Target: acyl carrier protein from Streptomyces

Target sequence: MTTVHRDSSPDEIRAWLIERVAYYLELPADNIDPGTELAQYGLDSVYSMSIIAEIEDQLQVKIDEMAAWKYPTINALVEYAENLISEPVHSAP

Starting minibinder sequence: SRADDRLLLEIQFADAKRIARKIVGLKKQYAIDGSPETARKIEREQEKFERAYDEIMVTLERLAQ

Co-folded model of the target and the binder:
Amino acid sequence: MTTVHRDSSPDEIRAWLIERVAYYLELPADNIDPGTELAQYGLDSVYSMSIIAEIEDQLQVKIDEMAAWKYPTINALVEYAENLISEPVHSAP
Amino acid sequence: SRADDRLLLEIQFADAKRIARKIVGLKKQYAIDGSPETARKIEREQEKFERAYDEIMVTLERLAQ
């Protein structure tokens, strides 16, 4: 039942990603360690691309085309997403 | 050129993400209904994704040089 948006905290985004990964893998959310590389769960490139697309949609951000390579864990994706959300469109005069 | 390959990579990733979303939706549908037709659609889309992914890898290899 978790949804996220640009105002969500890192912990909320992490919980949401855990739920999404668990859903794709058909595993209980408790089985998902956000520090483990997603490939070790057998999460293939199809699901990785889909998760990236979901992050873009929910958080209204554009994710680097190479993100699937750069951010292989839930924790890494959360940190990356938080940096994107925190970037000002217009940071200083 | 590197600029051309960077643009191509953007197009290739957009295509791969589109296919991946379709596969995930089809797998969710299959989990609900168990339809053999849905299973065949998944197989076809997975083949499309594999080709798209191979093309991305080629472009990335060129950009890495």
């Amino acid at each position: 039942m978790t949804t996220v948006h640009r105002d969500s905290s890192p912990d909320e985004i992490r919980a949401w990603l855990i739920e999404r990964v668990a859903y794709y893998l058909e595993l209980p959310a408790d089985n998902i360690d956000p520090g483990t590389e997603l490939a070790q769960y057998g999460l293939d490139s199809v699901y990785s691309m889909s998760i990236i697309a979901e992050i873009e949609d929910q958080l209204q951000v554009k994710i680097d085309e190479m993100a699937a390579w750069k951010y292989p864990t839930i924790n890494a994706l959360v940190e990356y997403a938080e940096n994107l959300i925190s970037e000002p469109v217009h940071s200083a005069p | 050129s590197r600029a051309d390959d960077r643009l191509l990579l953007e197009i290739q990733f957009a295509d791969a993400k589109r296919i991946a979303r379709k596969i995930v939706g089809l797998k969710k549908q299959y989990a609900i209904d168990g339809s053999p037709e849905t299973a065949r659609k998944i197989e076809r889309e997975q083949e499309k994704f594999e080709r798209a992914y191979d093309e991305i890898m080629v472009t990335l290899e060129r950009l890495a040089q």

Every structure and binding effect described here was a computational prediction, not a measurement.

For binding to the target, A20→I/R21→E/I23→L/K28→E was predicted to be harmful, and the starting design stayed as the parent sequence. In the binder's first helix, A20 and I23 had rested on target V46, R21 had formed a salt bridge with target D57, and K28 had lain against target Y23, near the like charge of target R20. The variant could not be placed reliably on the target. Crowding at position 20 and an acid facing target D57 were plausible causes.

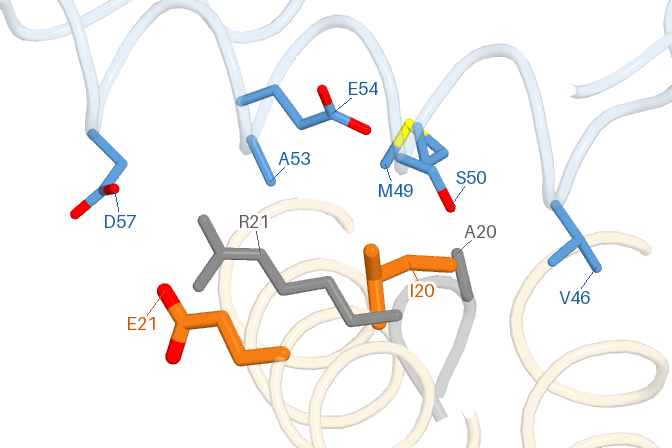
Binder changes A20→I/R21→E, with old side chains in gray, new ones in orange, and target V46, M49 and D57 among the residues in blue. Here and below, any dashes link polar atoms that lie close in one sampled model; the text goes by what most predictions agree on, which may be fewer bonds.

In simulations of the complex, the K17→S/V24→G/M57→F/L60→I variant was predicted to bind less favorably than the parent sequence and was dropped. Binder K17 had paired with target E56, and V24 had nestled against target Y24 and Y47. On the binder's second helix, M57 and L60 had covered target W69. The new contacts were uncertain, but serine could not supply lysine's charge and glycine offered the tyrosines no side chain, either of which may have mattered.

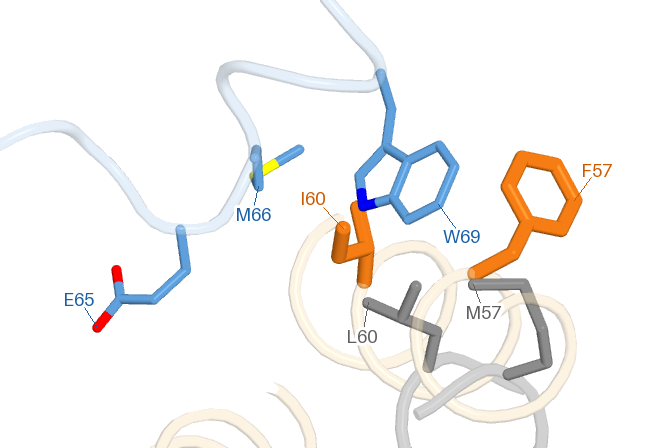
Binder changes M57→F/L60→I with target E65, M66 and W69.

The A20→S/R21→E variant's affinity for the target was estimated to be lower than that of the parent sequence, which was retained. Serine put a polar group where binder A20 had met the hydrophobic target residues V46 and M49, and glutamate reversed the charge that had paired with target D57. Both looked like chemical mismatches, although there was no dependable model of the complex to check this against.

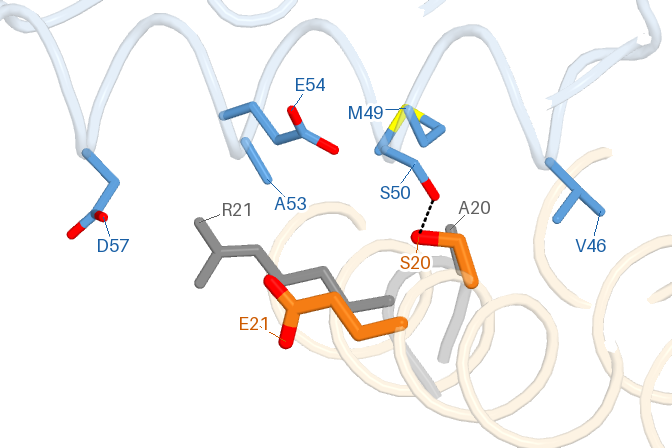
Binder changes A20→S/R21→E with target V46, M49, A53 and D57.

Following F13→T/A16→K/R21→I/I23→M, the binder was expected to hold the target less tightly, so the parent sequence stood. Binder F13 had lain against target M49 and E65, A16 had grazed that same methionine, and I23 had touched target V46. The variant's position on the target was unresolved. It lacked the arginine that paired with target D57 and brought a charge close to a hydrophobic patch, both possible costs.

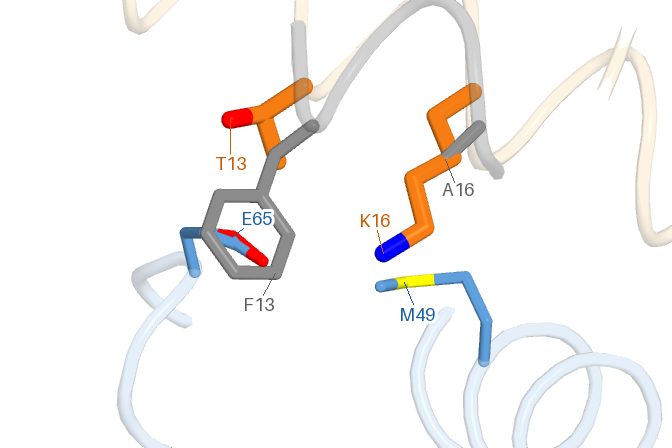
Binder changes F13→T/A16→K with target M49 and E65.

Variant F13→L/V24→E, assessed against the target, showed a predicted loss in affinity and was set aside. Leucine replaced the ring that had met target M49 and E65, while glutamate replaced the valine beside target Y24 and Y47. No trustworthy arrangement emerged. Burying an acid against aromatic rings is generally costly, but that effect could not be separated from the change at binder position 13.

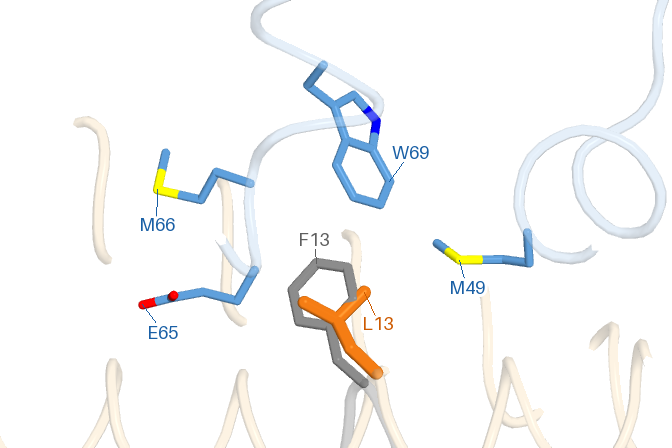
Binder change F13→L with target M49, E65, M66 and W69.

For binding to the target, E10→R/I56→T was predicted to be highly beneficial, and this variant became the parent sequence. Binder E10, in the first helix, had sat near the like charge of target E65. The arginine lay against that glutamate instead, despite the nearby positive charge of target K62. In the second helix, I56 had only brushed target M49, and threonine made no lasting contact. Binder F13 also gained contact with target I52, and K17 settled against target E56. Relief of charge repulsion at position 10 was the likeliest explanation, though neither change was tried alone.

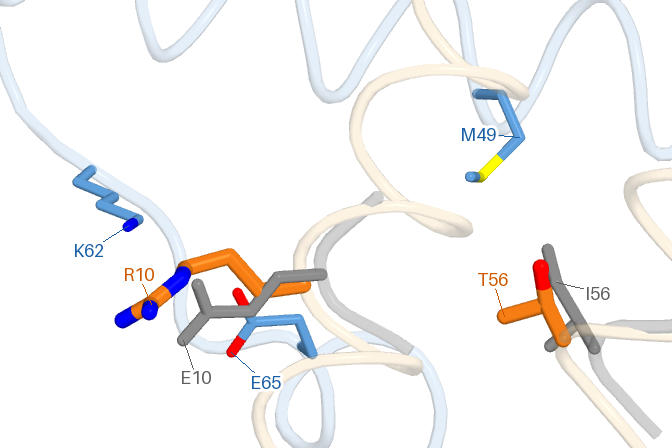
Binder changes E10→R/I56→T with target M49, K62 and E65.

In simulations of the complex, the K28→A/L60→Y variant was predicted to bind more favorably than the parent sequence, and both changes were carried forward. Binder K28 had been in only marginal contact with target Y23, so alanine gave up little. Tyrosine at position 60 met target M66 and W69, as leucine had, and its broad ring may have fitted them better. Elsewhere, binder L9, F13 and K17 gained contact with target M66, W69 and M49, respectively, while K17 no longer pressed against target E56.

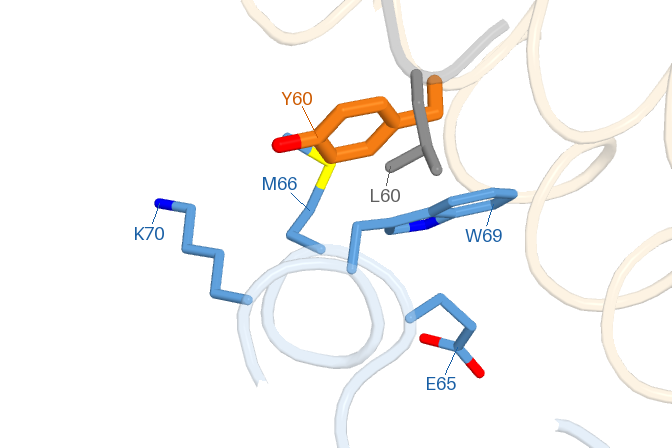
Binder change L60→Y with target E65, M66, W69 and K70.

The R6→P/F13→V/A16→S/L63→V variant's affinity was estimated to be close to that of the parent sequence, which stayed in place. Proline gave up binder R6's salt bridges to target D64 and E65. Valine at position 13 kept only target E65 from a footprint that had included M49, I52, A68 and W69. Binder position 16 still grazed target M49, and position 63 still met target M66. The contacts did not explain why these losses cost so little.

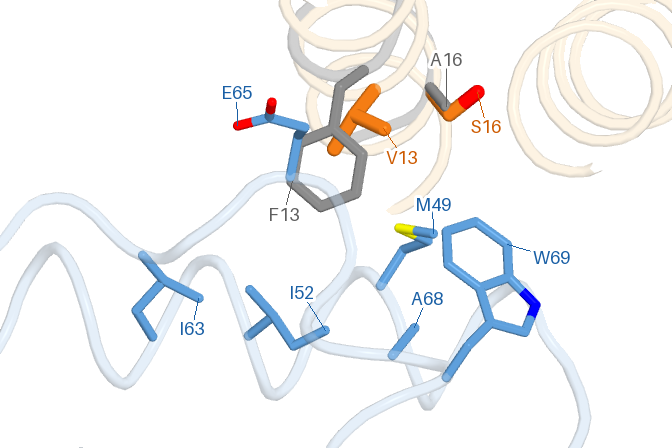
Binder changes F13→V/A16→S with target M49, I52, E65, A68 and W69.

Following R6→M/F13→M/R21→I/Y60→F, the binder was expected to hold the target far less tightly, and the changes were discarded. Salt bridges vanished from binder position 6 to target D64 and E65, and from position 21 to target D57, although binder R10 gained one to target E65. Methionine at position 13 no longer reached target I52 or A68, while phenylalanine at 60 kept tyrosine's partners. Removing both arginines from an acidic interface may have contributed; R6 and F13 had already been replaced in another combination without evident cost.

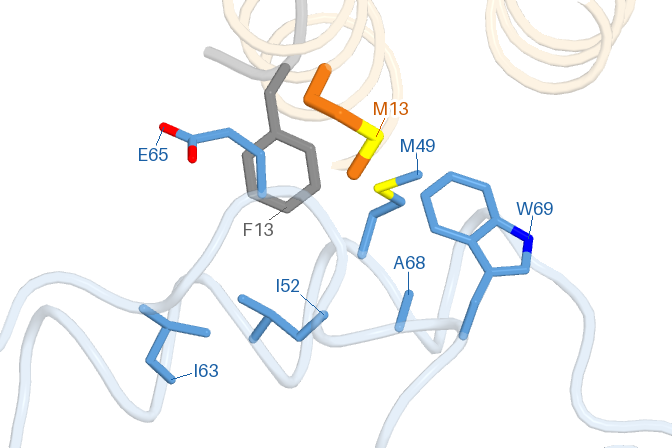
Binder change F13→M with target M49, I52, E65, A68 and W69.

Variant A20→F/R21→T/K27→L showed a large computed loss in affinity and was not kept. In the parent sequence, binder A20 had sat against target V46, R21 had reached across target A53 to D57, and K27 had skimmed target Y47. The variant had no well-defined placement. A phenyl ring was probably too large for the space alanine occupied, and threonine could not replace the salt bridge.

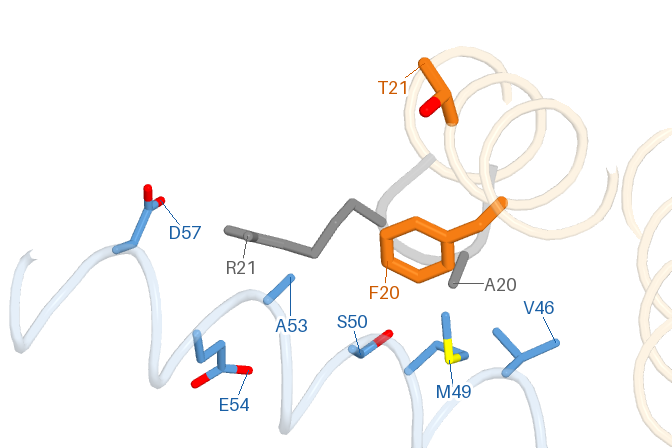
Binder changes A20→F/R21→T with target V46, M49, A53 and D57.

For binding to the target, D5→L/A14→E/A31→K/Y53→L was predicted to be beneficial, giving a new parent sequence. Binder K31, far along the first helix, formed a salt bridge with target loop residue E26 where alanine had made no contact. Position 5 stayed off the target, E14 came near the like charge of target E56, and L53 only skimmed target S45, M49 and W69, which tyrosine had covered. Binder R10 gained a salt bridge to target E56 and a hydrogen bond to the backbone of target I63. These new polar links may have outweighed the losses, which included binder R6's bridge to target D64.

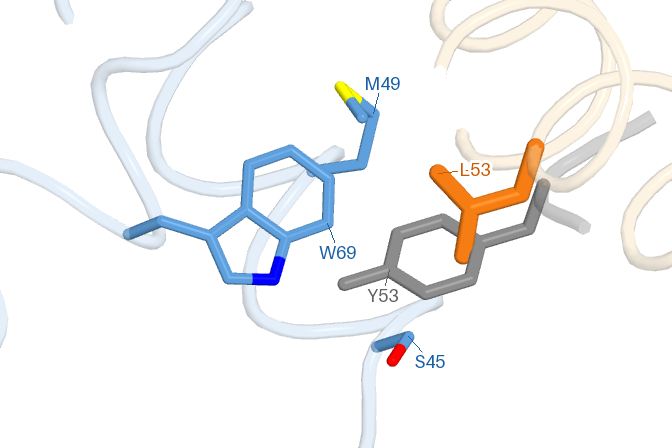
Binder change Y53→L with target S45, M49 and W69.

In simulations of the complex, the F13→L/F49→L variant was predicted to bind far less favorably than the parent sequence and was rejected. The two rings, one from each binder helix, had converged on target M49, with F13 also meeting target E65 and F49 meeting target S45 and V46. The variant could not be positioned with confidence. Since leucine is also hydrophobic, the result suggested that size or shape mattered in at least one of these places.

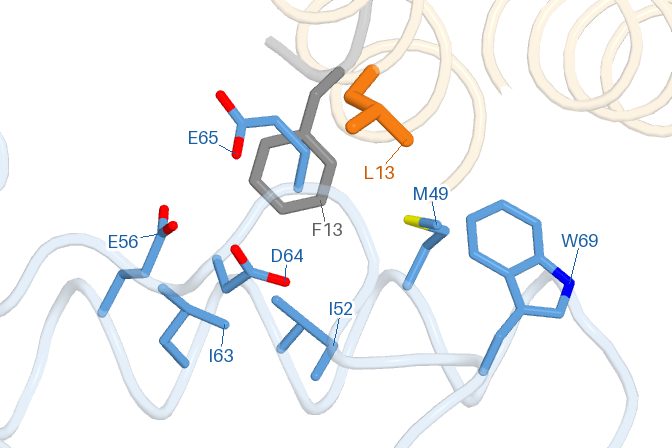
Binder change F13→L with target M49, I52, E65 and W69.

The A16→Y/Y60→F variant's affinity was estimated to be much lower than that of the parent sequence, so neither change was adopted. Tyrosine at binder position 16 made fuller contact with target M49 than alanine had, and phenylalanine at 60 still met target M66, but binder K17 no longer lay against target E56. Bulk at position 16 or the missing hydroxyl at 60 may have been responsible, though the contacts did not account for so large a drop.

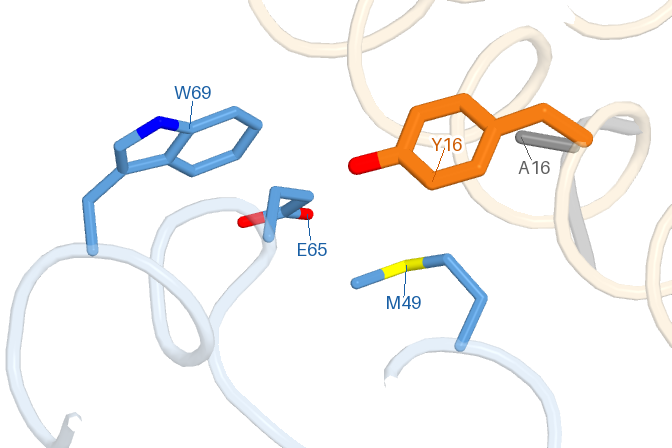
Binder change A16→Y with target M49, E65 and W69.

Following F13→K/A20→Y/F49→W/Y60→V, the binder was expected to hold the target much more weakly, and the parent sequence was kept. Binder F13, A20 and F49 had surrounded target M49, while Y60 had leaned on target M66. No reliable complex was obtained. A new charge and two larger side chains around the same methionine probably disrupted the hydrophobic center of the interface.

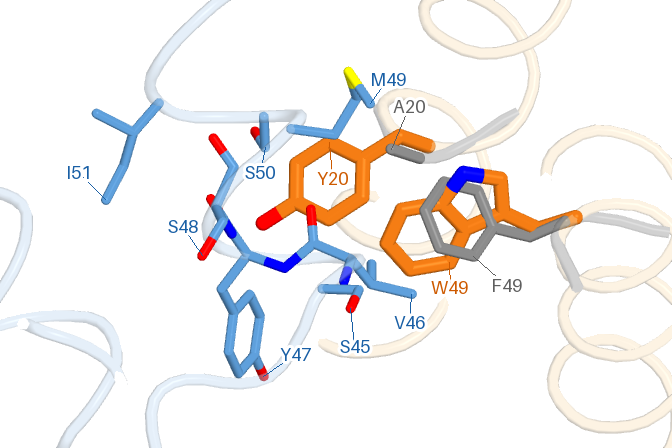
Binder changes A20→Y/F49→W, laid onto the parent's pose, with target S45, V46, Y47 and M49.

Variant K31→L/Y60→I, assessed against the target, showed a predicted loss in affinity and was dropped. Leucine at binder position 31 gave up the salt bridge to target E26 and found no other partner, and a bridge from binder K27 to target D44 disappeared too. Isoleucine at 60 kept target M66 and added target W69. The lost charge pairs were a plausible cause, although replacing the tyrosine could also have contributed.

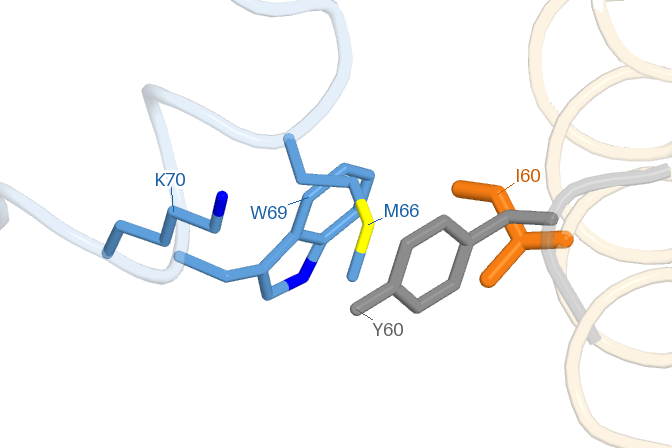
Binder change Y60→I with target M66, W69 and K70.

For binding to the target, K17→E/A20→G/R21→D/V24→I was predicted to be very harmful, leaving the parent sequence unchanged. Binder K17 and R21 had flanked target A53 and paired with target E56 and D57, so acids in their place probably turned attraction into repulsion. Glycine, which tends to weaken helices, also removed the methyl group facing target V46 and M49, and isoleucine added bulk where valine had met target Y24 and Y47. The variant's own contacts could not be established.

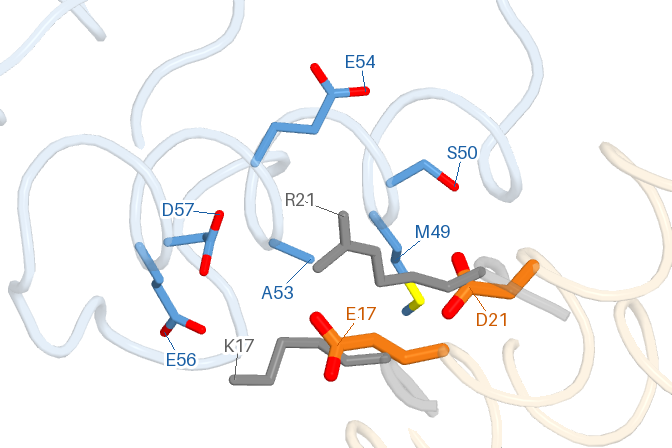
Binder changes K17→E/R21→D with target M49, A53, E56 and D57.

In simulations of the complex, the F13→L/M57→R variant was predicted to bind far less favorably than the parent sequence and was set aside. Leucine at binder position 13 kept target M49 and E65 and added target A68. Arginine at 57 only grazed target W69, whereas methionine had engaged both it and target M66. Binder R10 also lost its links to target E56 and the I63 backbone. A charge was probably ill suited to the hydrophobic patch, and new contacts there from binder T56, Y60 and L63 evidently did not compensate.

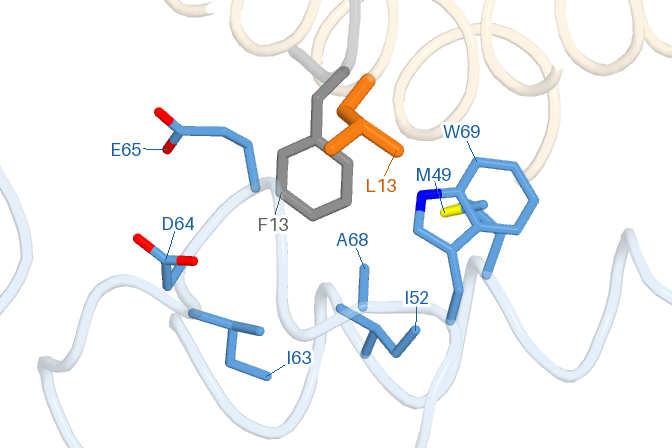
Binder change F13→L with target M49, I63, E65, A68 and W69.

The V24→P/Q46→M variant's affinity was estimated to be much lower than that of the parent sequence, which was retained. Proline still met target Y24 and Y47, and methionine, in the binder's second helix, made firmer contact with target V46 than glutamine had. The contacts therefore did not explain the result. Proline lacks the backbone hydrogen that helical bonding requires, so strain in the first helix was a reasonable inference.

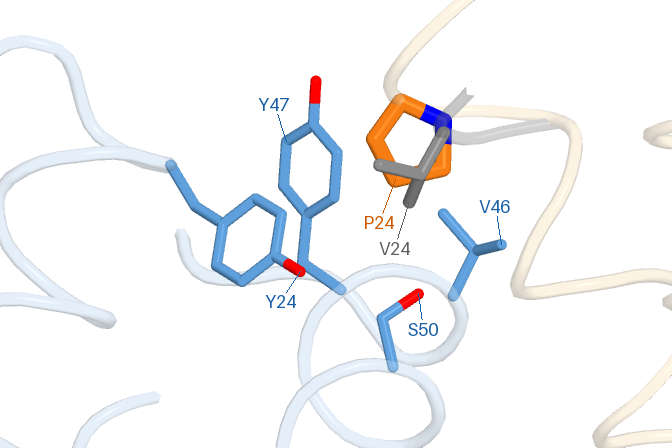
Binder change V24→P with target Y24, V46, Y47 and S50.

Following Q12→S/M57→L/E61→A, the binder was expected to hold the target more tightly, and the changes were kept. Binder positions 12 and 61 had no persistent contact with the target before or after, and leucine at 57 met target M66 and W69 just as methionine had. The contacts offered no clear reason for the gain. Leucine's lower flexibility may have helped, as may removing a negative charge from the partner of an acidic protein.

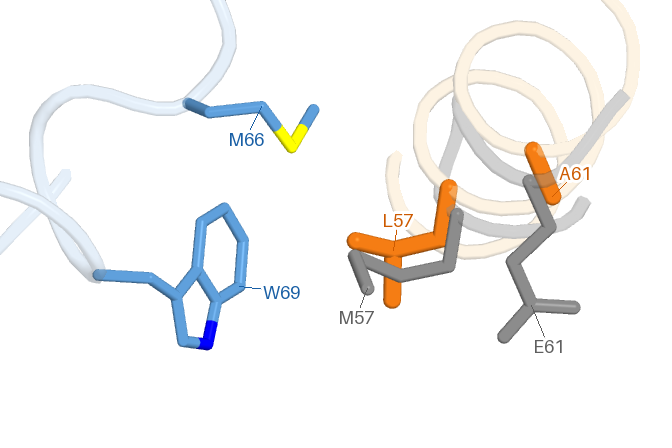
Binder changes M57→L/E61→A with target M66 and W69.

That variant was the best design overall, with a confidently modelled interface and far better predicted binding than the start. It carried D5→L/E10→R/Q12→S/A14→E/K28→A/A31→K/Y53→L/I56→T/M57→L/L60→Y/E61→A.

Final sequence: SRADLRLLLRISFEDAKRIARKIVGLKAQYKIDGSPETARKIEREQEKFERALDETLVTYARLAQ

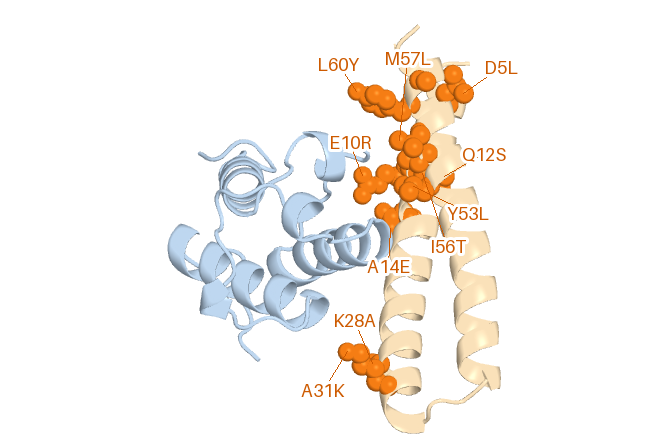
The whole final complex, with the target in pale blue, the binder in pale orange and side chains that differ from the start as orange spheres.

Because changes always came in groups, the preferences at single positions remained inferences. The predictions favored positive side chains along the binder's first helix, facing the target's acids: R10 for target E56 and E65, K17 for target E56, R21 for target D57, and K31 for target E26. Alongside these they favored a closely fitted hydrophobic center, with binder F13 and F49 around target M49, a small A20 and an aliphatic I23 against target V46, and V24 against target Y24 and Y47. On the second helix, binder L53, L57 and Y60 supplied uncharged, largely hydrophobic cover for target M66 and W69.

The predictions disfavored variants with acids at binder positions 10, 17, 21 or 24, any tested replacement of A20, R21, V24 or F49, a large residue at 16, arginine at 57, or phenylalanine, isoleucine or valine at 60. Position 13 was less clear, since valine was tolerated in one combination while every other replacement accompanied a loss. Overall, they favored an unbroken helix that kept small side chains where it lay over target V46 and M49 and reached the surrounding acids with lysine and arginine.